Designing a minibinder against the dehydrogenase YdfG

How can a small helical protein match a surface where charged, polar and oily groups lie side by side? This site on YdfG, an NADP-dependent 3-hydroxy acid dehydrogenase from Actinomycetota, mixes arginines and hydrogen-bonding groups with nonpolar side chains. Covering nonpolar surface generally helps proteins associate, but any polar group stripped of its water needs a new partner.

Target sequence: MATWFITGCSTGIGRATAEKAAEAGHHVVATARRPETLDDLVARFADTVLALPLEVRDDAAIAAAVEAAIARFGSVDVLVNNAGIGFFSTIEESGAEDAQEVMDANFWGAAKVTTALLPHLRAQRSGHIFTISSIAGVRGSAGLGYYCASKFAVSGFMEALAAEVGHLGIRVTLLEPGPIRTLWIPSGAKNEETLPDYEDVMRPFWERIHALPGNQPGSPAAAAEAMLRLADEPEPPMHLICGQHAVTQTRAKLARLGAEVDRWEDLSLSIDRED

Starting 94-residue minibinder: GPRAELEGEMQELLDEVNAVIEEIEDSIEAVARKGGYSELYKENQGEFLLQIAESLEYQIKKAIKEGATREEWDALAEKIKAELNDVVESLNAL

Predicted structure:
């Protein structure tokens, strides 16, 4: 039995993880911007689920949630950084404030919650930090530029952390899913400037995005079950690529990077010249 | 019987969608192995098509699992076939 601290528990993977962890007999600190969205979960698991307000961009809320979690259950053993927002726009058509908001929520939110818990995990000499990144944190895609930036940032941050804390008994796992089933697709601030030159590349995306809600192949419950299994795994992966779409895109990224390294090796190595 | 015929139709369309998915995946991998700048557009467009085809696959699997009625299936299948044809046309244009 462990204590799970989970961000973004109103819907999706965060909600599924809170439910599965509680069903398995774990203590769960389930957080959301609006904790009343968790009232039904608390009613089902009154003794083992603590619902807390948390906006991951709010330093005081983070400190308060961490303190309350430890006060209620004595420890936090598993952190799940799931809170985040989507953003769909070409880079040039993106508004600066909306681009910053996605970085603040997806990268800085995860980074701040993690660093707030690190002193506790370090003193405990145990823990497992799961972070919901994305296939967008493995390769860039048209129309997802700032979203990809936020997920690349969090993936790089968590890789560095894994190297820093492994000797302390703290595990770090990134989940990189492809499309996960949700009833809502976030709309970005795509039209701050409308530029016709981007219409052809983005037309298939825009014409079909409204048909995706509820029809994405990835299961939030399956991702949650994977995390519960990996929390007990003695040798967990640092990266769990989630779903066939994500596996295909990861293999394509590795193939492209490999081909570029091979094709341009002479130029690449010329940089090491003596002058 | 009628249920077996319906289930056969659902499985047949699922197999067709899966064949298109495999074709898109092969195209994405082939384009990625070339590694040229001009191929990035094709790879990205292939990813968009893959997402759509995978959504169609899931919809069929859900219909099978939930035991769709003839009426529910006929409506869904018409929509899926039209979308799959659009995906195939787009893939061939790449």
């Amino acid at each position: 039995m462990a204590t799970w601290f989970i961000t973004g528990c109103s819907t999706g993977i965060g909600r599924a993880t809170a439910e599965k962890a509680a069903e398995a007999g774990h203590h769960v600190v389930a957080t959301a911007r609006r904790p009343e969205t968790l009232d039904d979960l608390v009613a089902r698991f009154a003794d083992t689920v603590l619902a807390l307000p948390l906006e991951v961009r709010d330093d005081a809320a983070i400190a308060a949630a961490v303190e309350a979690a430890i006060a209620r259950f004595g420890s936090v053993d598993v952190l799940v950084n799931n809170a985040g927002i989507g953003f769909f726009s070409t880079i040039e058509e993106s508004g600066a404030e909306d681009a910053q908001e996605v970085m603040d929520a997806n990268f800085w939110g995860a980074a701040k919650v993690t660093t707030a818990l690190l002193p506790h995990l370090r003193a405990q000499r145990s823990g497992h930090i799961f972070t919901i990144s994305s296939i967008a944190g493995v390769r860039g895609s048209a129309g997802l530029g700032y979203y990809c930036a936020s997920k690349f940032a969090v993936s790089g941050f968590m890789e560095a952390l894994a190297a820093e804390v492994g000797h302390l008994g703290i595990r770090v796992t990134l989940l990189e899913p492809g499309p996960i089933r949700t009833l809502w697709i976030p709309s970005g601030a795509k039209n701050e400037e409308t530029l016709p030159d981007y219409e052809d590349v983005m037309r298939p995306f825009w014409e079909r995005i409204h048909a995706l809600p509820g029809n994405q192949p990835g299961s939030p419950a399956a991702a949650a079950e994977a995390m519960l299994r990996l929390a007990d795994e003695p040798e967990p992966p640092m990266h769990l690529i989630c779903g066939q779409h994500a596996v295909t895109q990861t293999r394509a990224k590795l193939a492209r990077l490999g081909a570029e390294v091979d094709r341009w090796e002479d130029l690449s190595l010329s940089i090491d010249r003596e002058d | 019987g009628p249920r077996a015929e319906l289930e056969g139709e659902m499985q047949e369309l699922l197999d067709e969608v899966n064949a298109v998915i495999e074709e898109i995946e092969d195209s994405i991998e082939a384009v990625a192995r070339k590694g040229g700048y001009s191929e990035l557009y094709k790879e990205n467009q292939g990813e968009f098509l893959l997402q759509i085809a995978e959504s169609l696959e899931y919809q069929i699997k859900k219909a099978i699992k939930e035991g769709a009625t003839r009426e529910e299936w006929d409506a869904l299948a018409e929509k899926i076939k039209a979308e799959l044809n659009d995906v195939v046309e787009s893939l061939n244009a790449l």

All structures and binding effects here are computed, and confirming them would take experiments. Each mutant is made from, and compared with, the working design, meaning the best so far. Mutations are always in the binder.

1. What does p.Ala32Tyr, in helix 1, do? Result: Computed binding goes down. The binder's Ala32 rests against target Ala252, a close fit between small side chains. The mutant cannot be placed reliably on the target, so crowding by the much larger tyrosine is only an inference. Alanine stays.

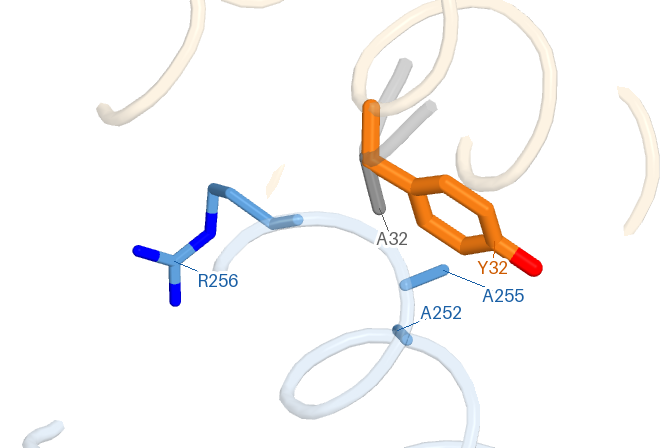
The p.Ala32Tyr mutation, with the old side chain in gray, the new one in orange, and target Ala252, Ala255 and Arg256 in blue. Each close-up shows one of several predicted models, with close polar atoms joined by dashes; the text follows the consensus of the predictions, so the two can differ.

2. How does p.Ile52Thr, in helix 2, fare? Result: It is predicted to be damaging. The binder's Ile52 lies against target Arg208, whose charged tip sits on a hydrocarbon stem. The smaller, more polar threonine may cover that stem less well, though there is no dependable model of the mutant complex. Isoleucine is kept.

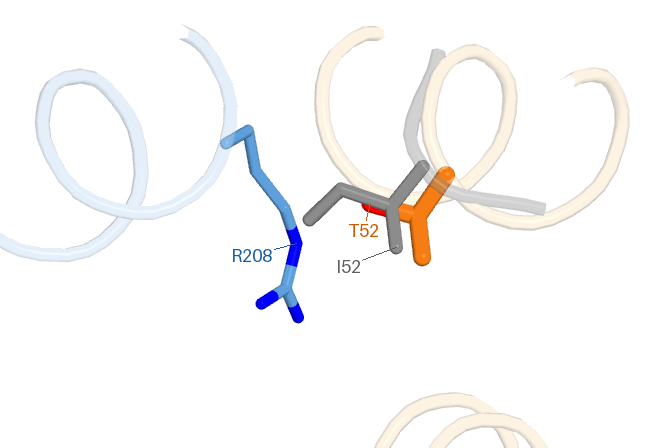
The p.Ile52Thr mutation beside target Arg208.

3. What happens with p.Asn44Gln and p.Gln51Asn, both in helix 2? Result: The pair is computed to be unfavorable and is dropped. The binder's Asn44 hydrogen-bonds to target Ser141 and the backbone of Ala142, while its Gln51 meets target Pro179 and His245. Both mutations keep the amide but change its reach, which may spoil the fit. The mutant's binding geometry is uncertain, and neither mutation can be blamed alone.

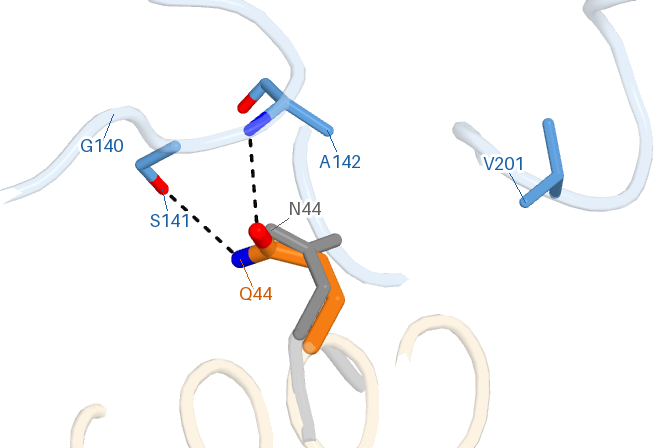
The p.Asn44Gln mutation near target Ser141, Ala142 and Val201.

4. What is the effect of p.Val87Gln, in helix 3? Result: Computed binding is about the same. The binder's Val87 has no steady target contact, and glutamine only grazes target Arg208, suggesting a peripheral position. Elsewhere, binder Phe48 loses touch with target Ala142 at no evident cost. The working design is unchanged.

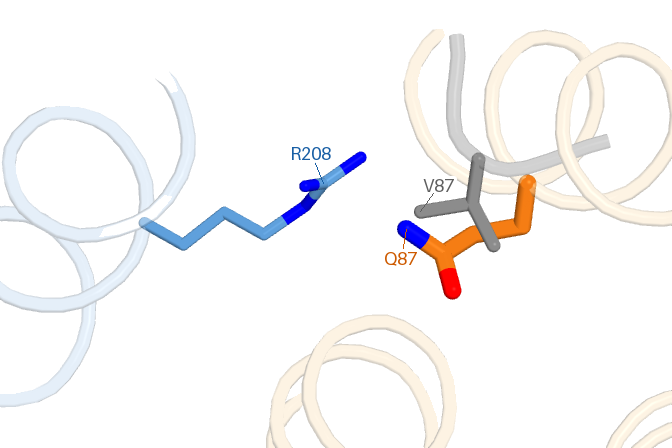
The p.Val87Gln mutation with target Arg208.

5. What follows from combining p.Ala32Glu in helix 1 with p.Tyr58Phe in helix 2? Result: Computed binding goes down sharply, and both are discarded. The binder's Tyr58 hydrogen-bonds to target Arg181 and lies against both it and Asn215. Phenylalanine lacks the hydroxyl for that bond, while glutamate brings bulk and charge to the spot facing target Ala252. Either or both could be responsible, and the mutant's own contacts cannot be modelled with confidence.

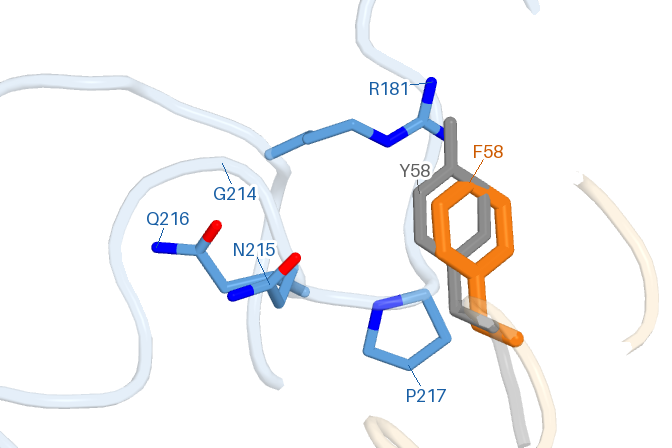
The p.Tyr58Phe mutation among target Arg181, Asn215 and Pro217.

6. How do p.Glu25Asp in helix 1 and p.Glu47Met in helix 2 fare together? Result: They are predicted to be tolerated, with no gain, and are not kept. The binder's Asp25 preserves the hydrogen bond to target Thr248 but not the packing. Its Met47 gives up glutamate's salt bridge to target Arg139 and hydrogen bond to Ser141, simply resting on Arg139 and Gln249. Binder Asn44 also loses its bond to Ser141. New links may compensate: binder Glu43 pairs with target Arg139, and the backbone of binder Gly35 bonds to target Arg256.

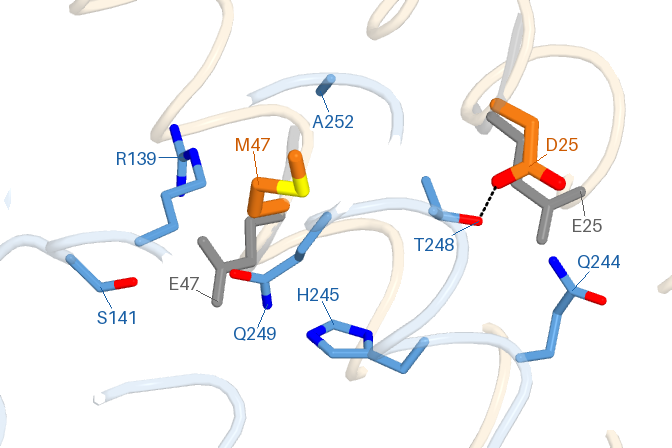
The p.Glu47Met and p.Glu25Asp mutations with target Arg139, Ser141, Thr248 and Gln249.

7. What about p.Gln51Asn in helix 2 with p.Asp86Tyr in helix 3? Result: Computed binding holds level, and the working design stands. The binder's Asn51 trades packing against target Pro179 and His245 for a hydrogen bond to His245. Its Tyr86 leans on target Arg208, which aspartate hardly reaches, and binder Glu83 gains a salt bridge to that arginine. Asparagine is thus acceptable at 51 in this company, which casts suspicion on p.Asn44Gln in mutant 3 without proving the case.

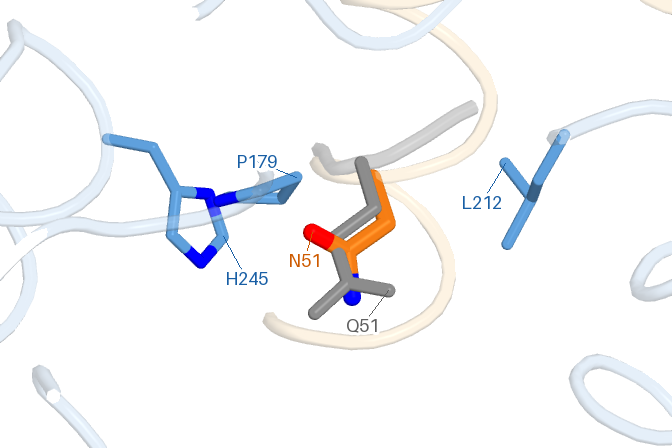
The p.Gln51Asn mutation near target Pro179, Leu212 and His245.

8. What do p.Glu47Ser and p.Gln51Glu do in helix 2? Result: The pair is computed to be roughly neutral and is not adopted. The binder's Ser47 hydrogen-bonds to target Arg139 and Gln249 in place of the salt bridge, and its Glu51 keeps contact with target His245 but not Pro179. Binder Arg33 now touches target Ala255, while binder Asn44 no longer packs against target Ala142. Once again, the salt bridge from position 47 looks dispensable.

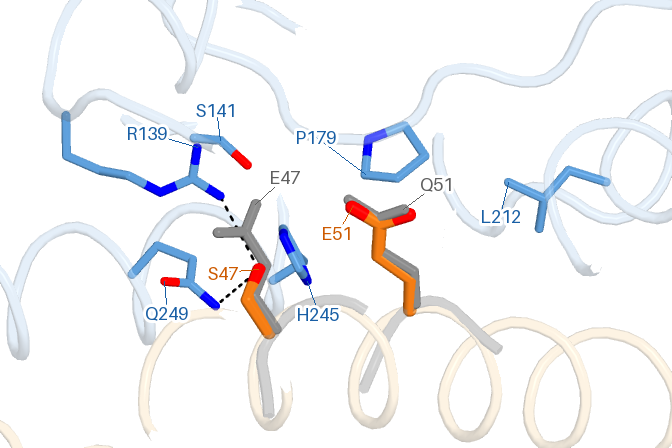
The p.Glu47Ser and p.Gln51Glu mutations with target Arg139, Pro179, His245 and Gln249.

9. How does the design respond to p.Leu40Glu, in helix 2? Result: The mutant is predicted to bind far more weakly. The binder's Leu40 lies along target Arg256. Glutamate might seem a natural partner for arginine, but it sacrifices nonpolar surface and could be repelled by nearby target Glu260. This remains conjecture, since no trustworthy bound arrangement emerges. Leucine stays.

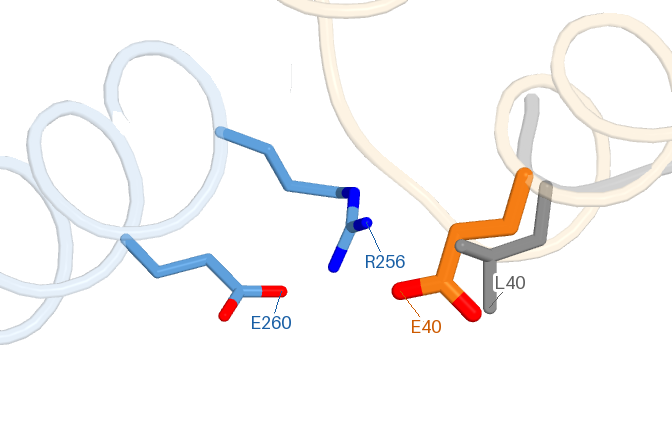
The p.Leu40Glu mutation beside target Arg256 and Glu260.

10. What comes of p.Ile28His in helix 1 with p.Glu54Ser in helix 2? Result: The combination is predicted to be damaging and is set aside. The binder's Ile28 brushes target Gln249 and Ala252, and its Glu54 both touches and hydrogen-bonds to target His245. A polar ring may fit poorly at 28, or serine may be too short at 54. The mutant's placement is unresolved, and the two effects cannot be separated.

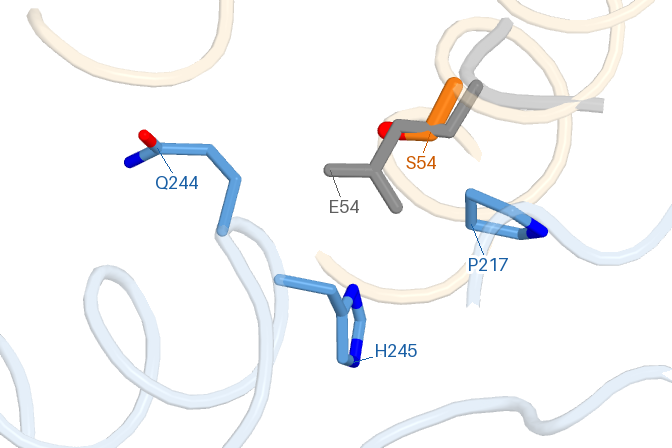
The p.Glu54Ser mutation near target Pro217, Gln244 and His245.

11. What happens with p.Glu29Tyr in helix 1 and p.Gly36Glu in the following loop? Result: Computed binding goes up, and both enter the working design. Neither original residue has a steady target contact. Now binder Tyr29 settles against target Ala255, and binder Glu36 makes a backbone hydrogen bond to target Arg256, with no salt bridge modelled. The pair seems to broaden the interface, although the share of each mutation is unknown.

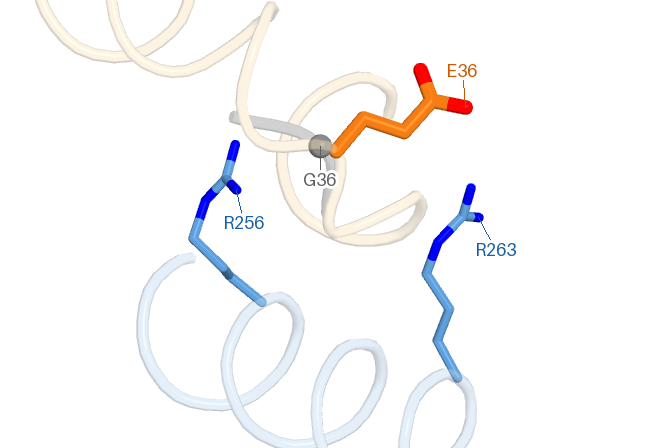
The p.Gly36Glu mutation with target Arg256 and Arg263.

12. What does p.Glu54Val, in helix 2, do to this working design? Result: Predicted binding hardly moves, so glutamate stays. Valine gives up the hydrogen bond and packing with target His245 and touches target Pro217 instead. Binder Glu25 gains a hydrogen bond to target Gln244, while binder Glu47 loses its bond to target Ser141 and binder Phe48 leaves target Ala142. The gains and losses appear to cancel.

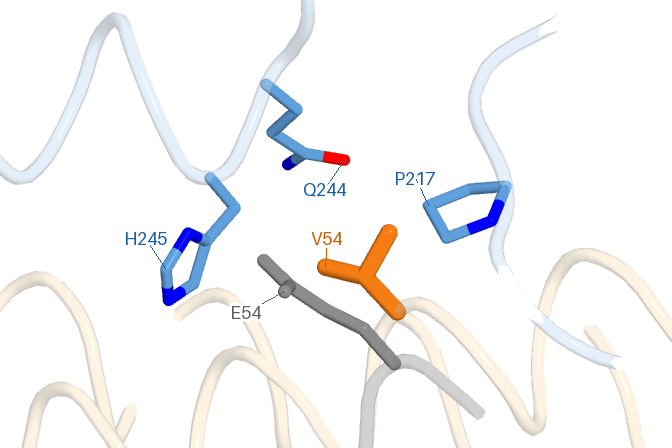
The p.Glu54Val mutation among target Pro217, Gln244 and His245.

13. How does p.Glu54Asp compare? Result: It is computed to be unfavorable and is not kept. Aspartate has glutamate's charge but is one carbon shorter. It loses the hydrogen bond to target His245 and only skims that residue and Pro217. It probably brings a charge to the interface without reaching a partner for it.

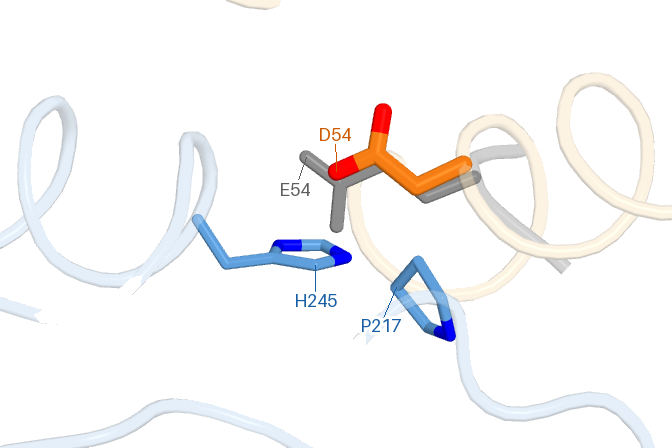
The p.Glu54Asp mutation beside target Pro217 and His245.

14. How does p.Glu54Leu fare? Result: This mutant is predicted to bind more tightly and becomes the working design. Leucine forgoes the hydrogen bond to target His245 but nestles against both His245 and Gln244. Binder Glu25 gains a bond to target Gln244, and binder Phe48 loses target Ala142, but both shifts also occur with valine and so hardly explain the gain. The series suggests that position 54 rewards reach and nonpolar surface together: glutamate has the first, valine the second, aspartate neither and leucine both.

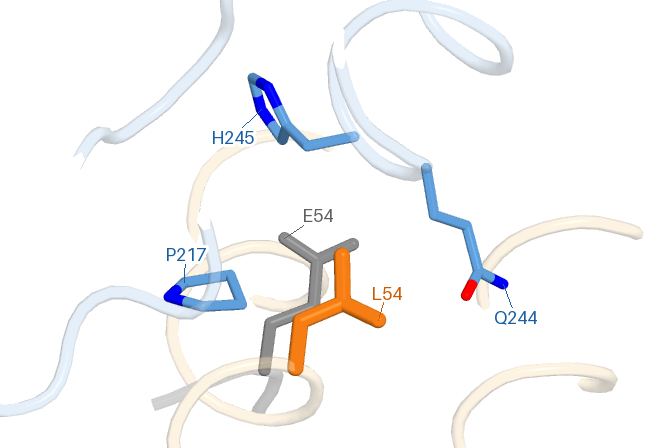
The p.Glu54Leu mutation with target Pro217, Gln244 and His245.

15. What is the effect of p.Asn44Glu, in helix 2? Result: It is predicted to be tolerated but brings no advantage, so asparagine remains. Glutamate keeps the hydrogen bond to the backbone of target Ala142 and swaps the bond to Ser141 for a salt bridge with target Arg139. Binder Tyr41 meanwhile loses contact with target Val201. Since glutamate is as long as glutamine, length at 44 is unlikely to be the whole explanation for mutant 3.

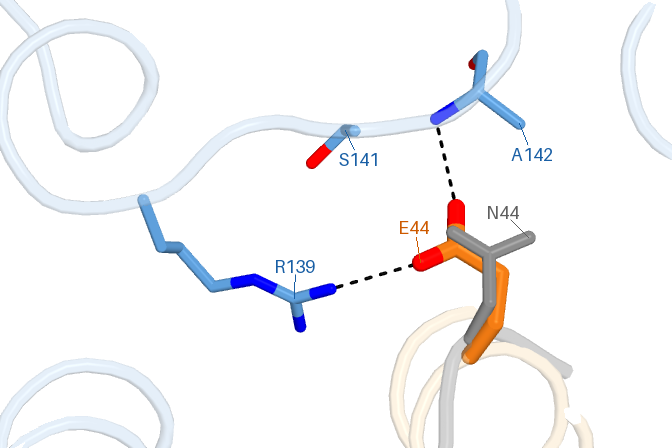
The p.Asn44Glu mutation near target Arg139, Ser141 and Ala142.

16. What follows from p.Glu47Gly, in helix 2? Result: The mutation is predicted to be advantageous and is carried forward. Glycine abandons the salt bridge to target Arg139 and the hydrogen bond to Ser141, and only grazes target His245 and Gln249, where glutamate packs. Its neighbors gain, however: binder Gln45 meets target Val201, and binder Phe48 adds target Ala142 and Met202. Removing the side chain may let the helix seat more closely. Methionine and serine, each tried with another mutation in an earlier design, show no such benefit.

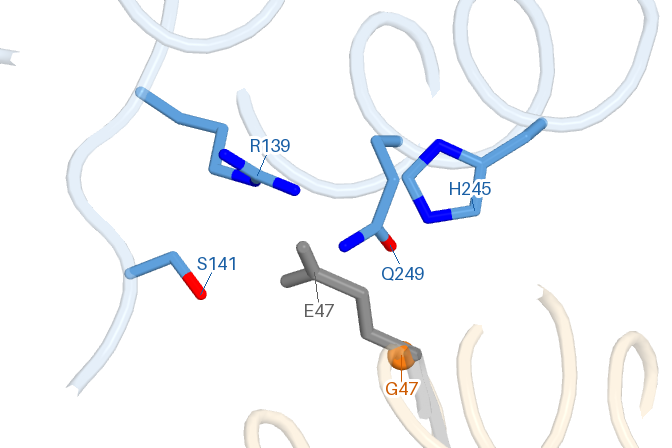
The p.Glu47Gly mutation among target Arg139, Ser141, His245 and Gln249.

17. What does p.Phe48His, in helix 2, do? Result: Computed binding goes down steeply. The binder's Phe48 sits in a nonpolar patch formed by target Ala142, Met202, Pro204 and Phe205. Histidine retains only Phe205, and binder Gln45 loses its packing against target Val201. The smaller, more polar ring seems a poor match for this oily surface. Phenylalanine is kept.

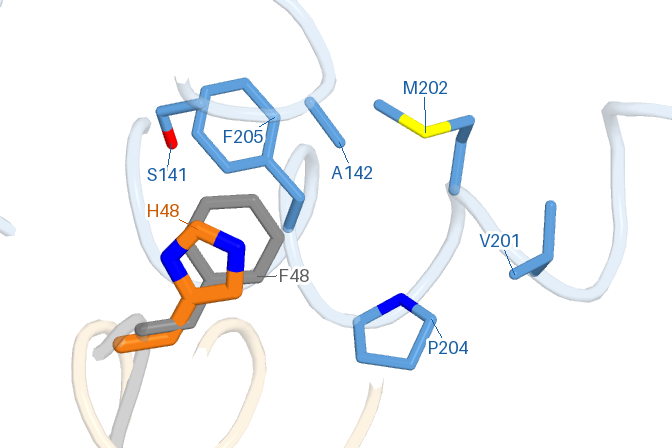
The p.Phe48His mutation with target Ala142, Met202, Pro204 and Phe205.

Which design ranks best overall? Mutant 16, carrying p.Glu29Tyr, p.Gly36Glu, p.Glu47Gly and p.Glu54Leu, is predicted to bind far more tightly than the start, and its interface is modelled with confidence.

Its sequence: GPRAELEGEMQELLDEVNAVIEEIEDSIYAVARKGEYSELYKENQGGFLLQIALSLEYQIKKAIKEGATREEWDALAEKIKAELNDVVESLNAL

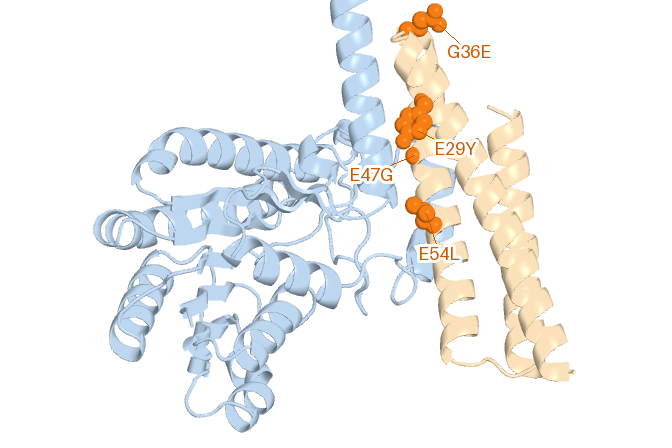
The whole final complex, with the target in pale blue, the binder in pale orange and the side chains that differ from the start as orange spheres.

What does this target want from a binder? The predictions favor an interface carried mainly by helix 2, with nonpolar side chains at its key positions: Phe48 in the patch around target Phe205, Leu40 and Ile52 against target Arg256 and Arg208 respectively, and Leu54 against target Gln244 and His245. At binder position 47, they prefer glycine to a salt-bridging glutamate.

Polar contacts surround these. Binder Asn44, Gln45 and Ser55 hydrogen-bond to the target backbone, binder Glu43 pairs with target Arg256, and binder Tyr58 bonds to target Arg181, though its hydroxyl is never tested alone. On helix 1, the favored design keeps a small Ala32 opposite target Ala252, while its Glu25 bonds to target Gln244 and Thr248. Binder Tyr29, which rests on target Thr248 in the final model, and Glu36 are favored as a pair.

The predictions argue against a bulky ring at binder position 32, an acid at 40, smaller polar replacements at 48 and 52, and a short acid at 54. Despite the site's many arginines, close nonpolar fit appears to count for more than added negative charge.